The target was the polymerase nucleotidyl transferase domain-containing protein from Nocardioides, possibly one domain of it.

Target sequence: MSKTAAPARKPLSGPTGRRVAACRAELLEVLRRHGVTNPEIFGSAARGDDREGSDVDLLVDFPPGTSIIDIIGIQHELEDLLGVPVDLVPRSGLKERVRSRAAKDLLPL

Starting antibody Fv, with a heavy chain (HC) and a light chain (LC), each numbered sequentially from its first residue: VH: EVQLVESGGGLVQPGGSLRLSCAASGYSFKNSVINWVRQAPGKGLEWVGWILTAKGTTTYAADFKRRFTFSLDTSKSTAYLQMNSLRAEDTAVYYCAKRVFDLDKGLIEFEVWGQGTLVTVSS VL: DIQLTQSPSSLSASVGDRVTITCSASQDISKFLNWYQQKPGKAPKVLIYFADRLESGVPSRFSGSGSGTDFTLTISSLQPEDFATYYCQQKYSSPYTFGQGTKVEIK

All structures here were modelled, and every change in binding was judged by a structure predictor's score for the interface, never by a laboratory measurement.

The first mutant carried one substitution in CDR-L3, LC Tyr96Lys. It was computed to be favorable and became the current lead. Tyr96 had made a hydrogen bond to target Asp80; Lys96 made a salt bridge with the same residue. A positive charge facing an acidic one probably explains the gain. HC Ile108 also came to rest against target Ala22.

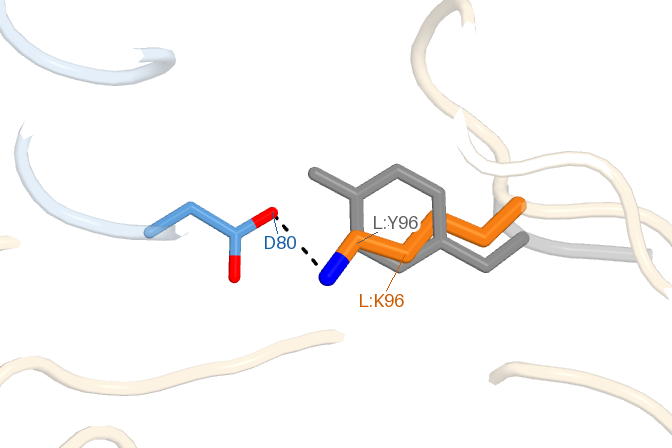
LC Tyr96Lys, with the old side chain in gray and the new one in orange, beside target Asp80 in blue. Here and below, any dashes link polar atoms that lie close in one sampled model; only those that persist from model to model count as bonds in the text.

The next mutant changed CDR-H3 through HC Phe101Pro. It was inferior to the current lead by the score, so Phe101 stayed. The phenylalanine ring had packed against target Arg19, Cys23 and Leu82, whereas Pro101 kept only a marginal contact with Arg19. The smaller proline side chain likely left much of that nonpolar surface uncovered.

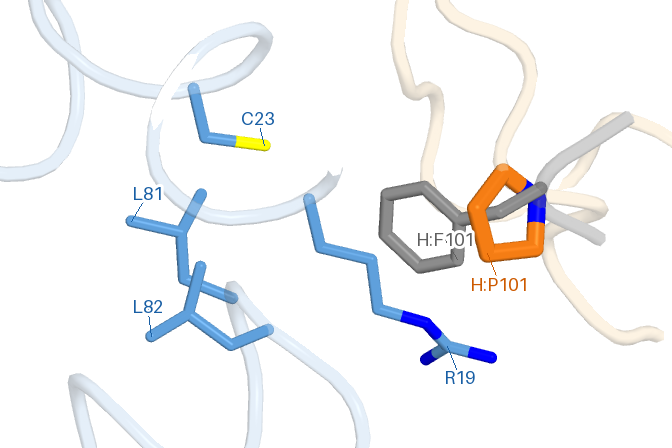
HC Phe101Pro, drawn with target Arg19, Cys23, Leu81 and Leu82.

Two substitutions came together in the third mutant: HC Val33Arg in CDR-H1 and LC Ser30Tyr in CDR-L1. The pair was predicted to be severely damaging, and the lead was unchanged. Val33 had packed on target Asp80, while Ser30 had hydrogen-bonded to and packed on target Glu29. The model gave no reliable placement for the mutant, so its contacts cannot be read. Arginine's much greater size at position 33 may have been a problem, but the pair does not show which change did the harm.

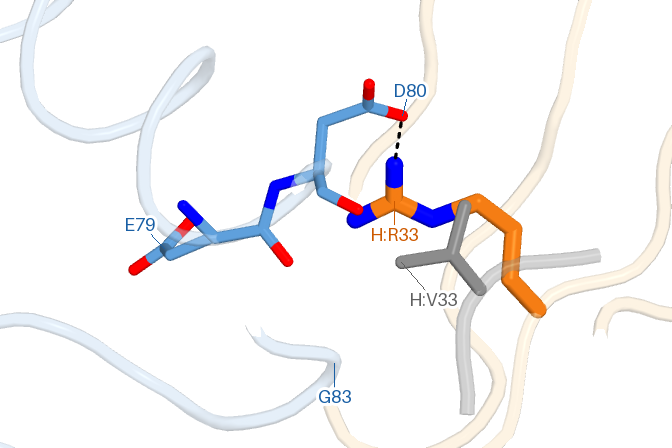
HC Val33Arg, drawn with target Glu79, Asp80 and Gly83.

LC Tyr92Glu, in CDR-L3, was tried alone. It ranked far lower than the current lead and was dropped. Tyr92 had packed on target Arg33 and hydrogen-bonded to it, partly through its own backbone. Glutamate offers a charge opposite to arginine's, yet the prediction placed the mutant nowhere with confidence. This suggests that charge attraction could not stand in for the aromatic ring.

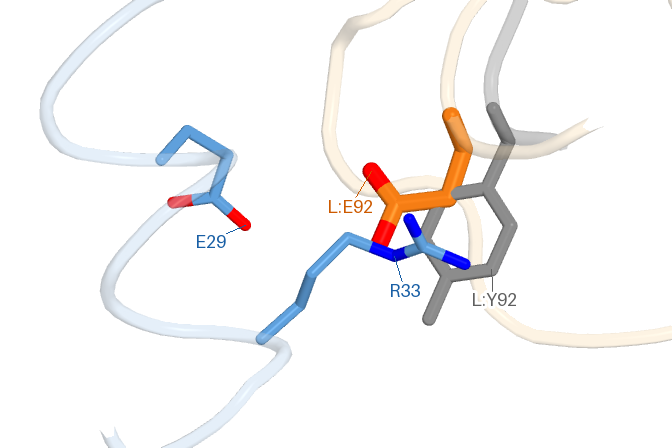
LC Tyr92Glu, laid onto the earlier design's pose, with target Glu29 and Arg33.

The following mutant paired two CDR-H3 substitutions, HC Phe101Thr and HC Leu103Ile. Together they were computed to be strongly unfavorable, and neither was kept. Thr101 retained only a slight contact with target Arg19, losing Cys23 and Leu82. Residue 103 moved from target Arg18 to Pro15, the whole pose shifted, and HC Ile108 left Ala22. Threonine's small, partly polar side chain is a plausible cause, though the share owed to Leu103Ile is unknown.

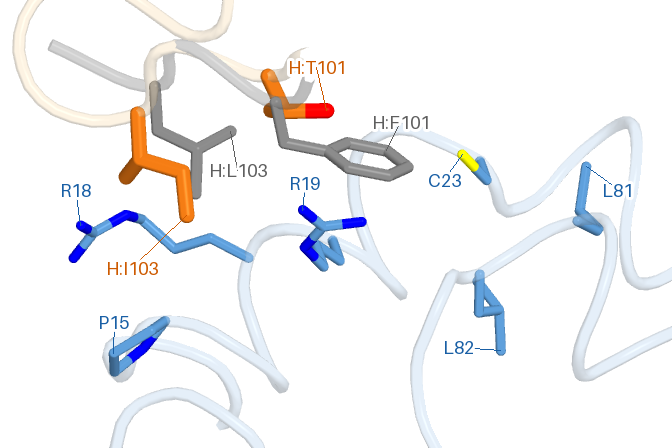
HC Phe101Thr and HC Leu103Ile, drawn with target Pro15, Arg18, Arg19, Cys23, Leu81 and Leu82.

Position 96 of the light chain was then revisited with LC Lys96Val. The mutant was far inferior by the score, and Lys96 remained in the lead. The salt bridge with target Asp80 vanished, Val96 found no lasting partner on the target, and HC Ile108 again lost Ala22. An uncharged, nonpolar side chain has no means of answering the aspartate's charge, which probably accounts for much of the drop.

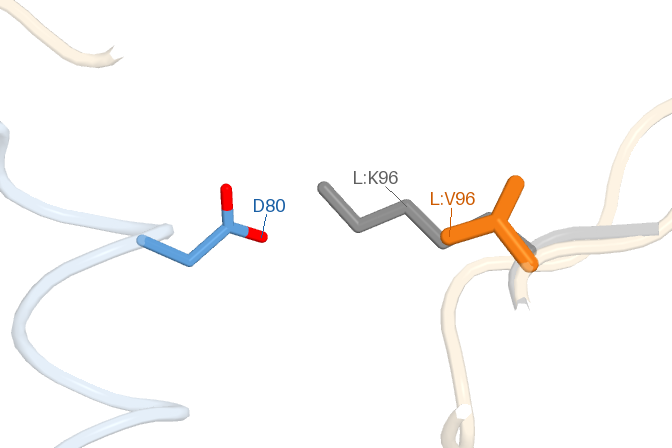
LC Lys96Val, drawn with target Asp80.

LC Ser30Asp put an acid into CDR-L1. It was predicted to be tolerated, ranking level with the current lead, and was not carried forward. Ser30 had hydrogen-bonded to target Glu29. Asp30 still packed there, but with like charges close together; it also formed a salt bridge with target Arg32. The new attraction may have offset the repulsion. Elsewhere, HC Phe101 lost its contact with Leu82.

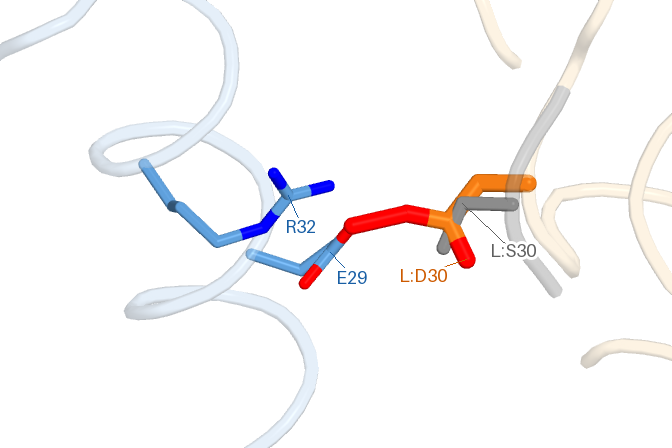
LC Ser30Asp, drawn with target Glu29 and Arg32.

The next mutant joined HC Asn31Arg in CDR-H1 to HC Ile108Thr in CDR-H3. It ranked lower, and the lead held. Residue 31 kept its backbone hydrogen bond to target Arg19 and its packing on Glu52, and added packing on Gly53, but Arg31 now held a positive charge close to that of Arg19. Thr108 lost Ala22, which HC Leu107 picked up, and HC Phe101 lost Leu82. Charge repulsion may have contributed, but the two substitutions were not separated.

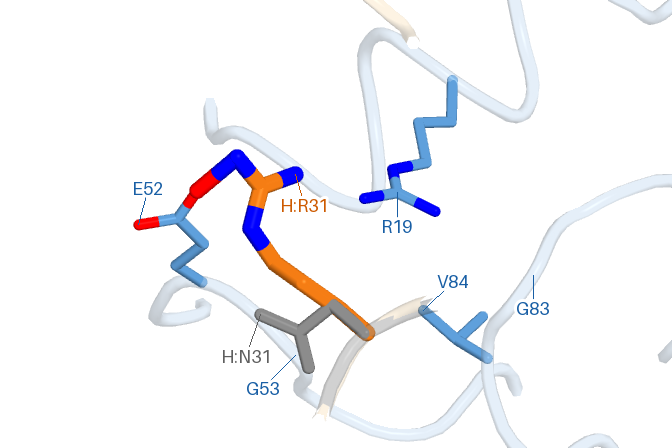
HC Asn31Arg, drawn with target Arg19, Glu52, Gly53, Gly83 and Val84.

HC Leu107Gly in CDR-H3 and LC Ser94Tyr in CDR-L3 were introduced together. The pair was computed to be favorable and became the current lead. Position 107 had no lasting target contact before or after. Ser94 had none either, but Tyr94 hydrogen-bonded to target Asp80, as HC Trp50 now did too. In exchange, HC Arg99 lost its hydrogen bond to the backbone of Leu81, and HC Ile108 lost Ala22. The contacts point toward the tyrosine, whose hydroxyl can hydrogen-bond to an acid, but the glycine's share is untested.

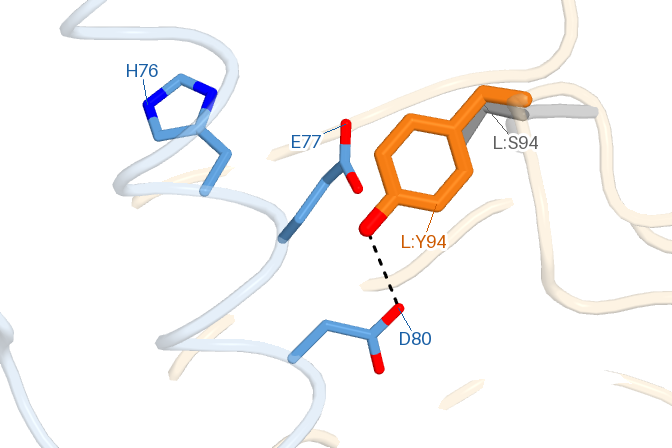
LC Ser94Tyr, drawn with target His76, Glu77 and Asp80.

HC Arg99Lys, in CDR-H3, swapped one positive side chain for another. It was predicted to be neutral, and the lead kept its arginine. Arg99 had made only faint contacts with target Glu26 and Leu81, while Lys99 hydrogen-bonded to the backbone of Leu81. The shared positive charge may be why the exchange cost nothing, although the added bond brought no visible benefit.

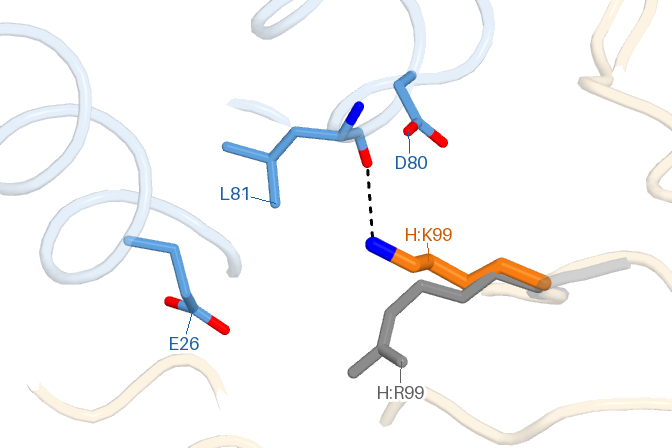
HC Arg99Lys, drawn with target Glu26, Asp80 and Leu81.

The next mutant combined HC Leu52Ile in CDR-H2 with LC Ser30Tyr in CDR-L1. It was predicted to be highly damaging and was set aside. Leu52 had packed on target Glu79, Gly83, Val84 and Pro85; Ile52 touched only Glu79. Tyr30 still packed on Glu29 but lost the serine's hydrogen bond. The pose shifted, and HC Asn31 and HC Ser32 lost their backbone hydrogen bonds to Arg19 and Gly83. Isoleucine's different branching may have fitted this surface poorly, but the tyrosine could also be to blame.

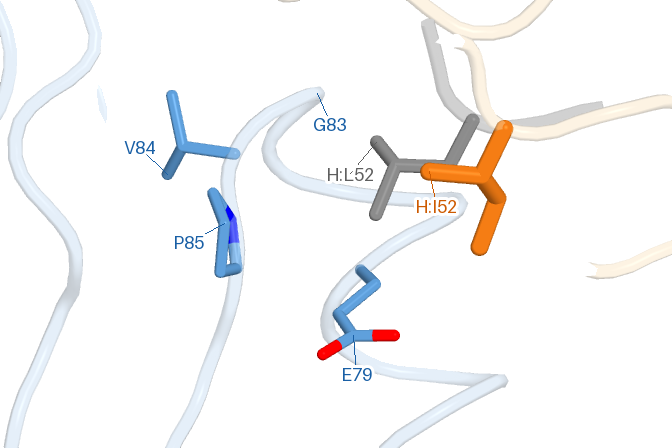
HC Leu52Ile, drawn with target Glu79, Gly83, Val84 and Pro85.

HC Leu52Val in CDR-H2 was paired with LC Phe50Leu in CDR-L2. The mutant ranked far lower, leaving the lead in place. In the lead, HC Leu52 covered the Glu79 and Gly83 to Pro85 surface, while LC Phe50 packed on target Ala25, Glu26 and Glu29. No trustworthy pose emerged for the mutant. Both replacements are smaller, so lost packing is a reasonable guess, without any way to divide the effect.

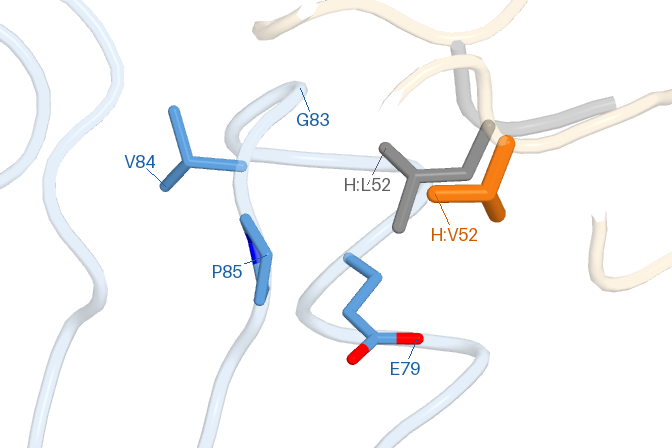
HC Leu52Val, laid onto the earlier design's pose, with target Glu79, Gly83, Val84 and Pro85.

Two aromatic residues were replaced at once by HC Trp50Asn in CDR-H2 and LC Phe50Arg in CDR-L2. The result was inferior by the score, and both aromatics stayed. HC Asn50 kept the hydrogen bond to target Asp80 but lost the packing on His76 and Asp80. LC Arg50 gained a salt bridge with Glu26 while giving up Ala25 and Glu29. The new charge pairing apparently did not repay the lost aromatic packing, though other contacts changed as well, including the loss of LC Ser30's hydrogen bond to Glu29.

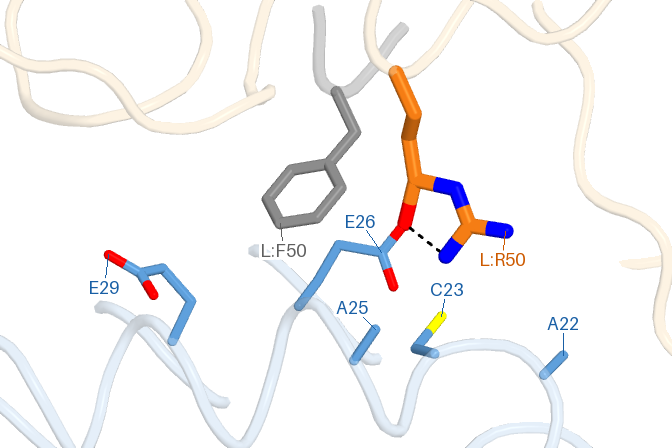
LC Phe50Arg, drawn with target Ala22, Cys23, Ala25, Glu26 and Glu29.

HC Val33Lys in CDR-H1 arrived with HC Thr57Ser in CDR-H2. The pair was computed to be markedly unfavorable and was rejected. Val33 had packed on target Asp80 and Thr57 on His76, but the mutant could not be placed reliably. Lysine could in principle attract Asp80, so the poor result hints that a long, charged side chain does not suit this position. The effect of Thr57Ser remains unresolved.

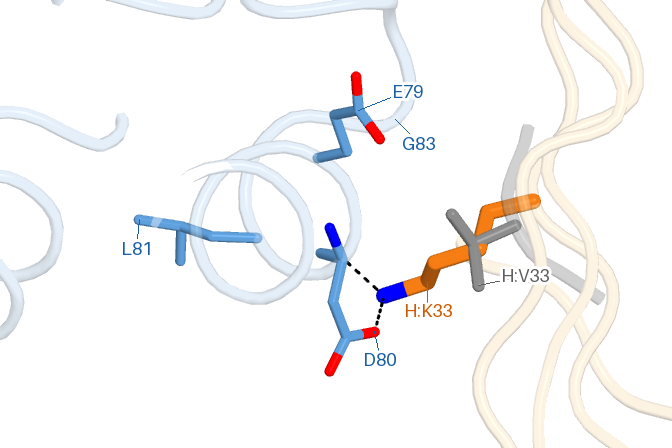
HC Val33Lys, drawn with target Glu79, Asp80, Leu81 and Gly83.

HC Ser28Arg, also in CDR-H1, was tested alone. It was predicted to be tolerated but no better than the lead, so it was not adopted. Ser28 had no lasting contact with the target, whereas Arg28 packed on target Glu52. Opposite charges make that contact plausible, but no salt bridge was modelled, which may be why it added so little.

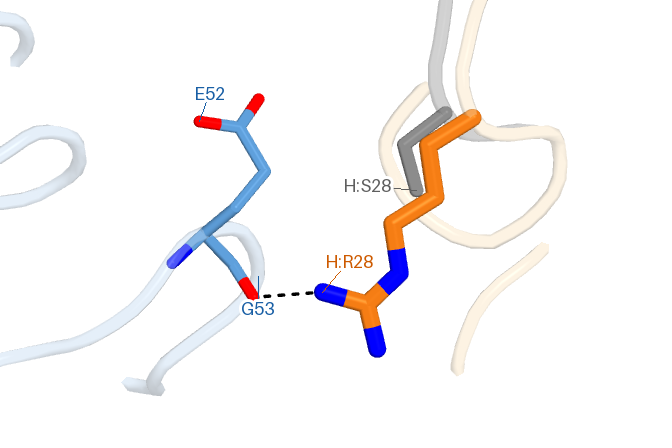
HC Ser28Arg, drawn with target Glu52 and Gly53.

The next mutant held HC Leu52Tyr in CDR-H2 and LC Tyr94His in CDR-L3. It was far inferior to the current lead, which was retained. Tyr52 preserved all of the leucine's packing and even hydrogen-bonded to the backbone of target Val84. His94, however, lost the hydrogen bond to Asp80, as did HC Trp50, and HC Ala54 left Pro85. The weakened hold on Asp80 fits the decline, but the bulkier Tyr52 cannot be cleared.

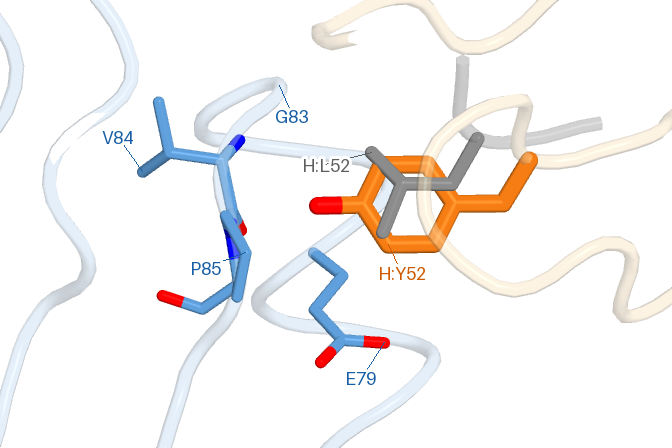
HC Leu52Tyr, drawn with target Glu79, Gly83, Val84 and Pro85.

HC Glu109Tyr in CDR-H3 and LC Glu55Ala in CDR-L2 formed the next pair. It was predicted to be advantageous and became the current lead. Glu109 had sat close to target Glu26, acid against acid. Tyr109 instead hydrogen-bonded to Glu26 and packed on Cys23, and HC Arg99 regained its hydrogen bond to the backbone of Leu81. LC residue 55 touched nothing on the target in either form. Relief of charge repulsion at position 109 is the likeliest reason, though the alanine was never tested separately.

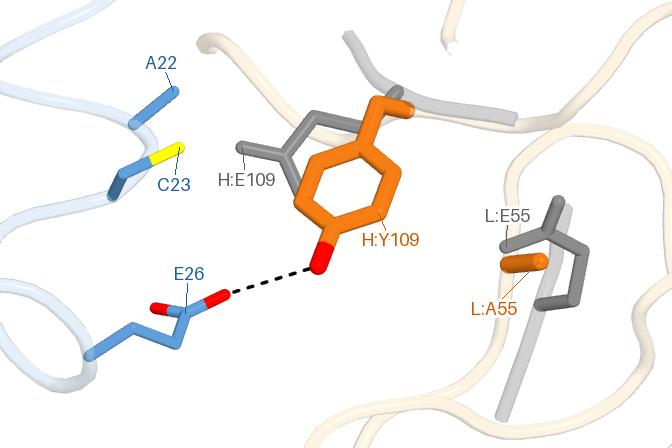
HC Glu109Tyr and LC Glu55Ala, drawn with target Ala22, Cys23 and Glu26.

HC Trp50Gln, in CDR-H2, was then tried alone. It ranked level with the current lead and did not displace it. Gln50 kept the hydrogen bond to target Asp80 but lost the ring's packing on His76 and Asp80. HC Leu52 gave up Gly83 and Val84, while LC Tyr94 gained a hydrogen bond to His76. The preserved polar contact, together with these compensating shifts, may explain the even result.

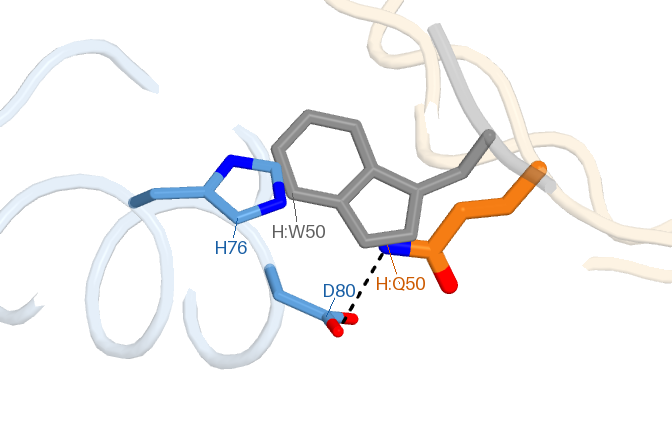
HC Trp50Gln, drawn with target His76 and Asp80.

The overall best design was therefore the lead carrying LC Tyr96Lys, HC Leu107Gly, LC Ser94Tyr, HC Glu109Tyr and LC Glu55Ala. It was computed to be far superior to the starting antibody.

Final design: VH: EVQLVESGGGLVQPGGSLRLSCAASGYSFKNSVINWVRQAPGKGLEWVGWILTAKGTTTYAADFKRRFTFSLDTSKSTAYLQMNSLRAEDTAVYYCAKRVFDLDKGGIYFEVWGQGTLVTVSS VL: DIQLTQSPSSLSASVGDRVTITCSASQDISKFLNWYQQKPGKAPKVLIYFADRLASGVPSRFSGSGSGTDFTLTISSLQPEDFATYYCQQKYSYPKTFGQGTKVEIK

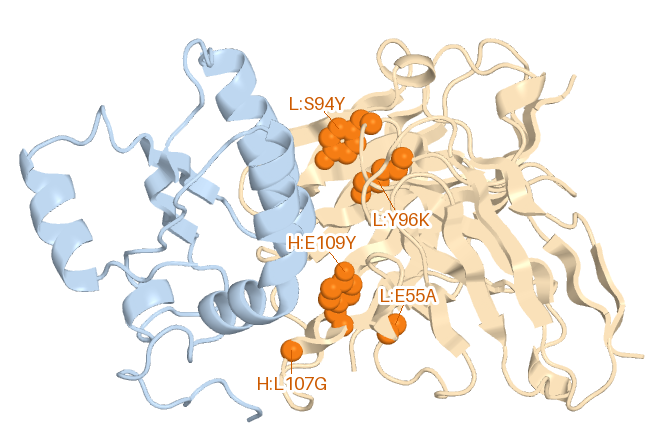
The whole final complex, with the target in pale blue, the binder in pale orange and the side chains that differ from the start as orange spheres.

The predictions favor a binder that answers target Asp80 with charge and hydrogen bonds. At LC 96, lysine outranked both tyrosine and valine in single substitutions. Tyrosine at LC 94 appears helpful, though it was only ever changed alongside another residue. HC 50 needs a side chain that can hydrogen-bond to Asp80: tryptophan and glutamine ranked alike.

Nonpolar and aromatic packing carries much of the rest. HC 101 favors phenylalanine against Arg19, Cys23 and Leu82, and LC 92 favors tyrosine against Arg33. Leucine is the safest choice at HC 52, since isoleucine, valine and tyrosine all accompanied large losses, but always within pairs. With the same caution, HC 33 favors a compact nonpolar residue over arginine or lysine, and LC 50 favors phenylalanine.

Near the acidic residues Glu26 and Glu29, a tyrosine at HC 109 looks better than a glutamate, although LC 30 tolerated aspartate where Arg32 lay within reach. HC 28 and HC 99 appear permissive. The patterns to avoid are small or polar replacements for the key aromatics, long charged side chains at HC 33, and, more tentatively, a positive charge at HC 31 beside Arg19.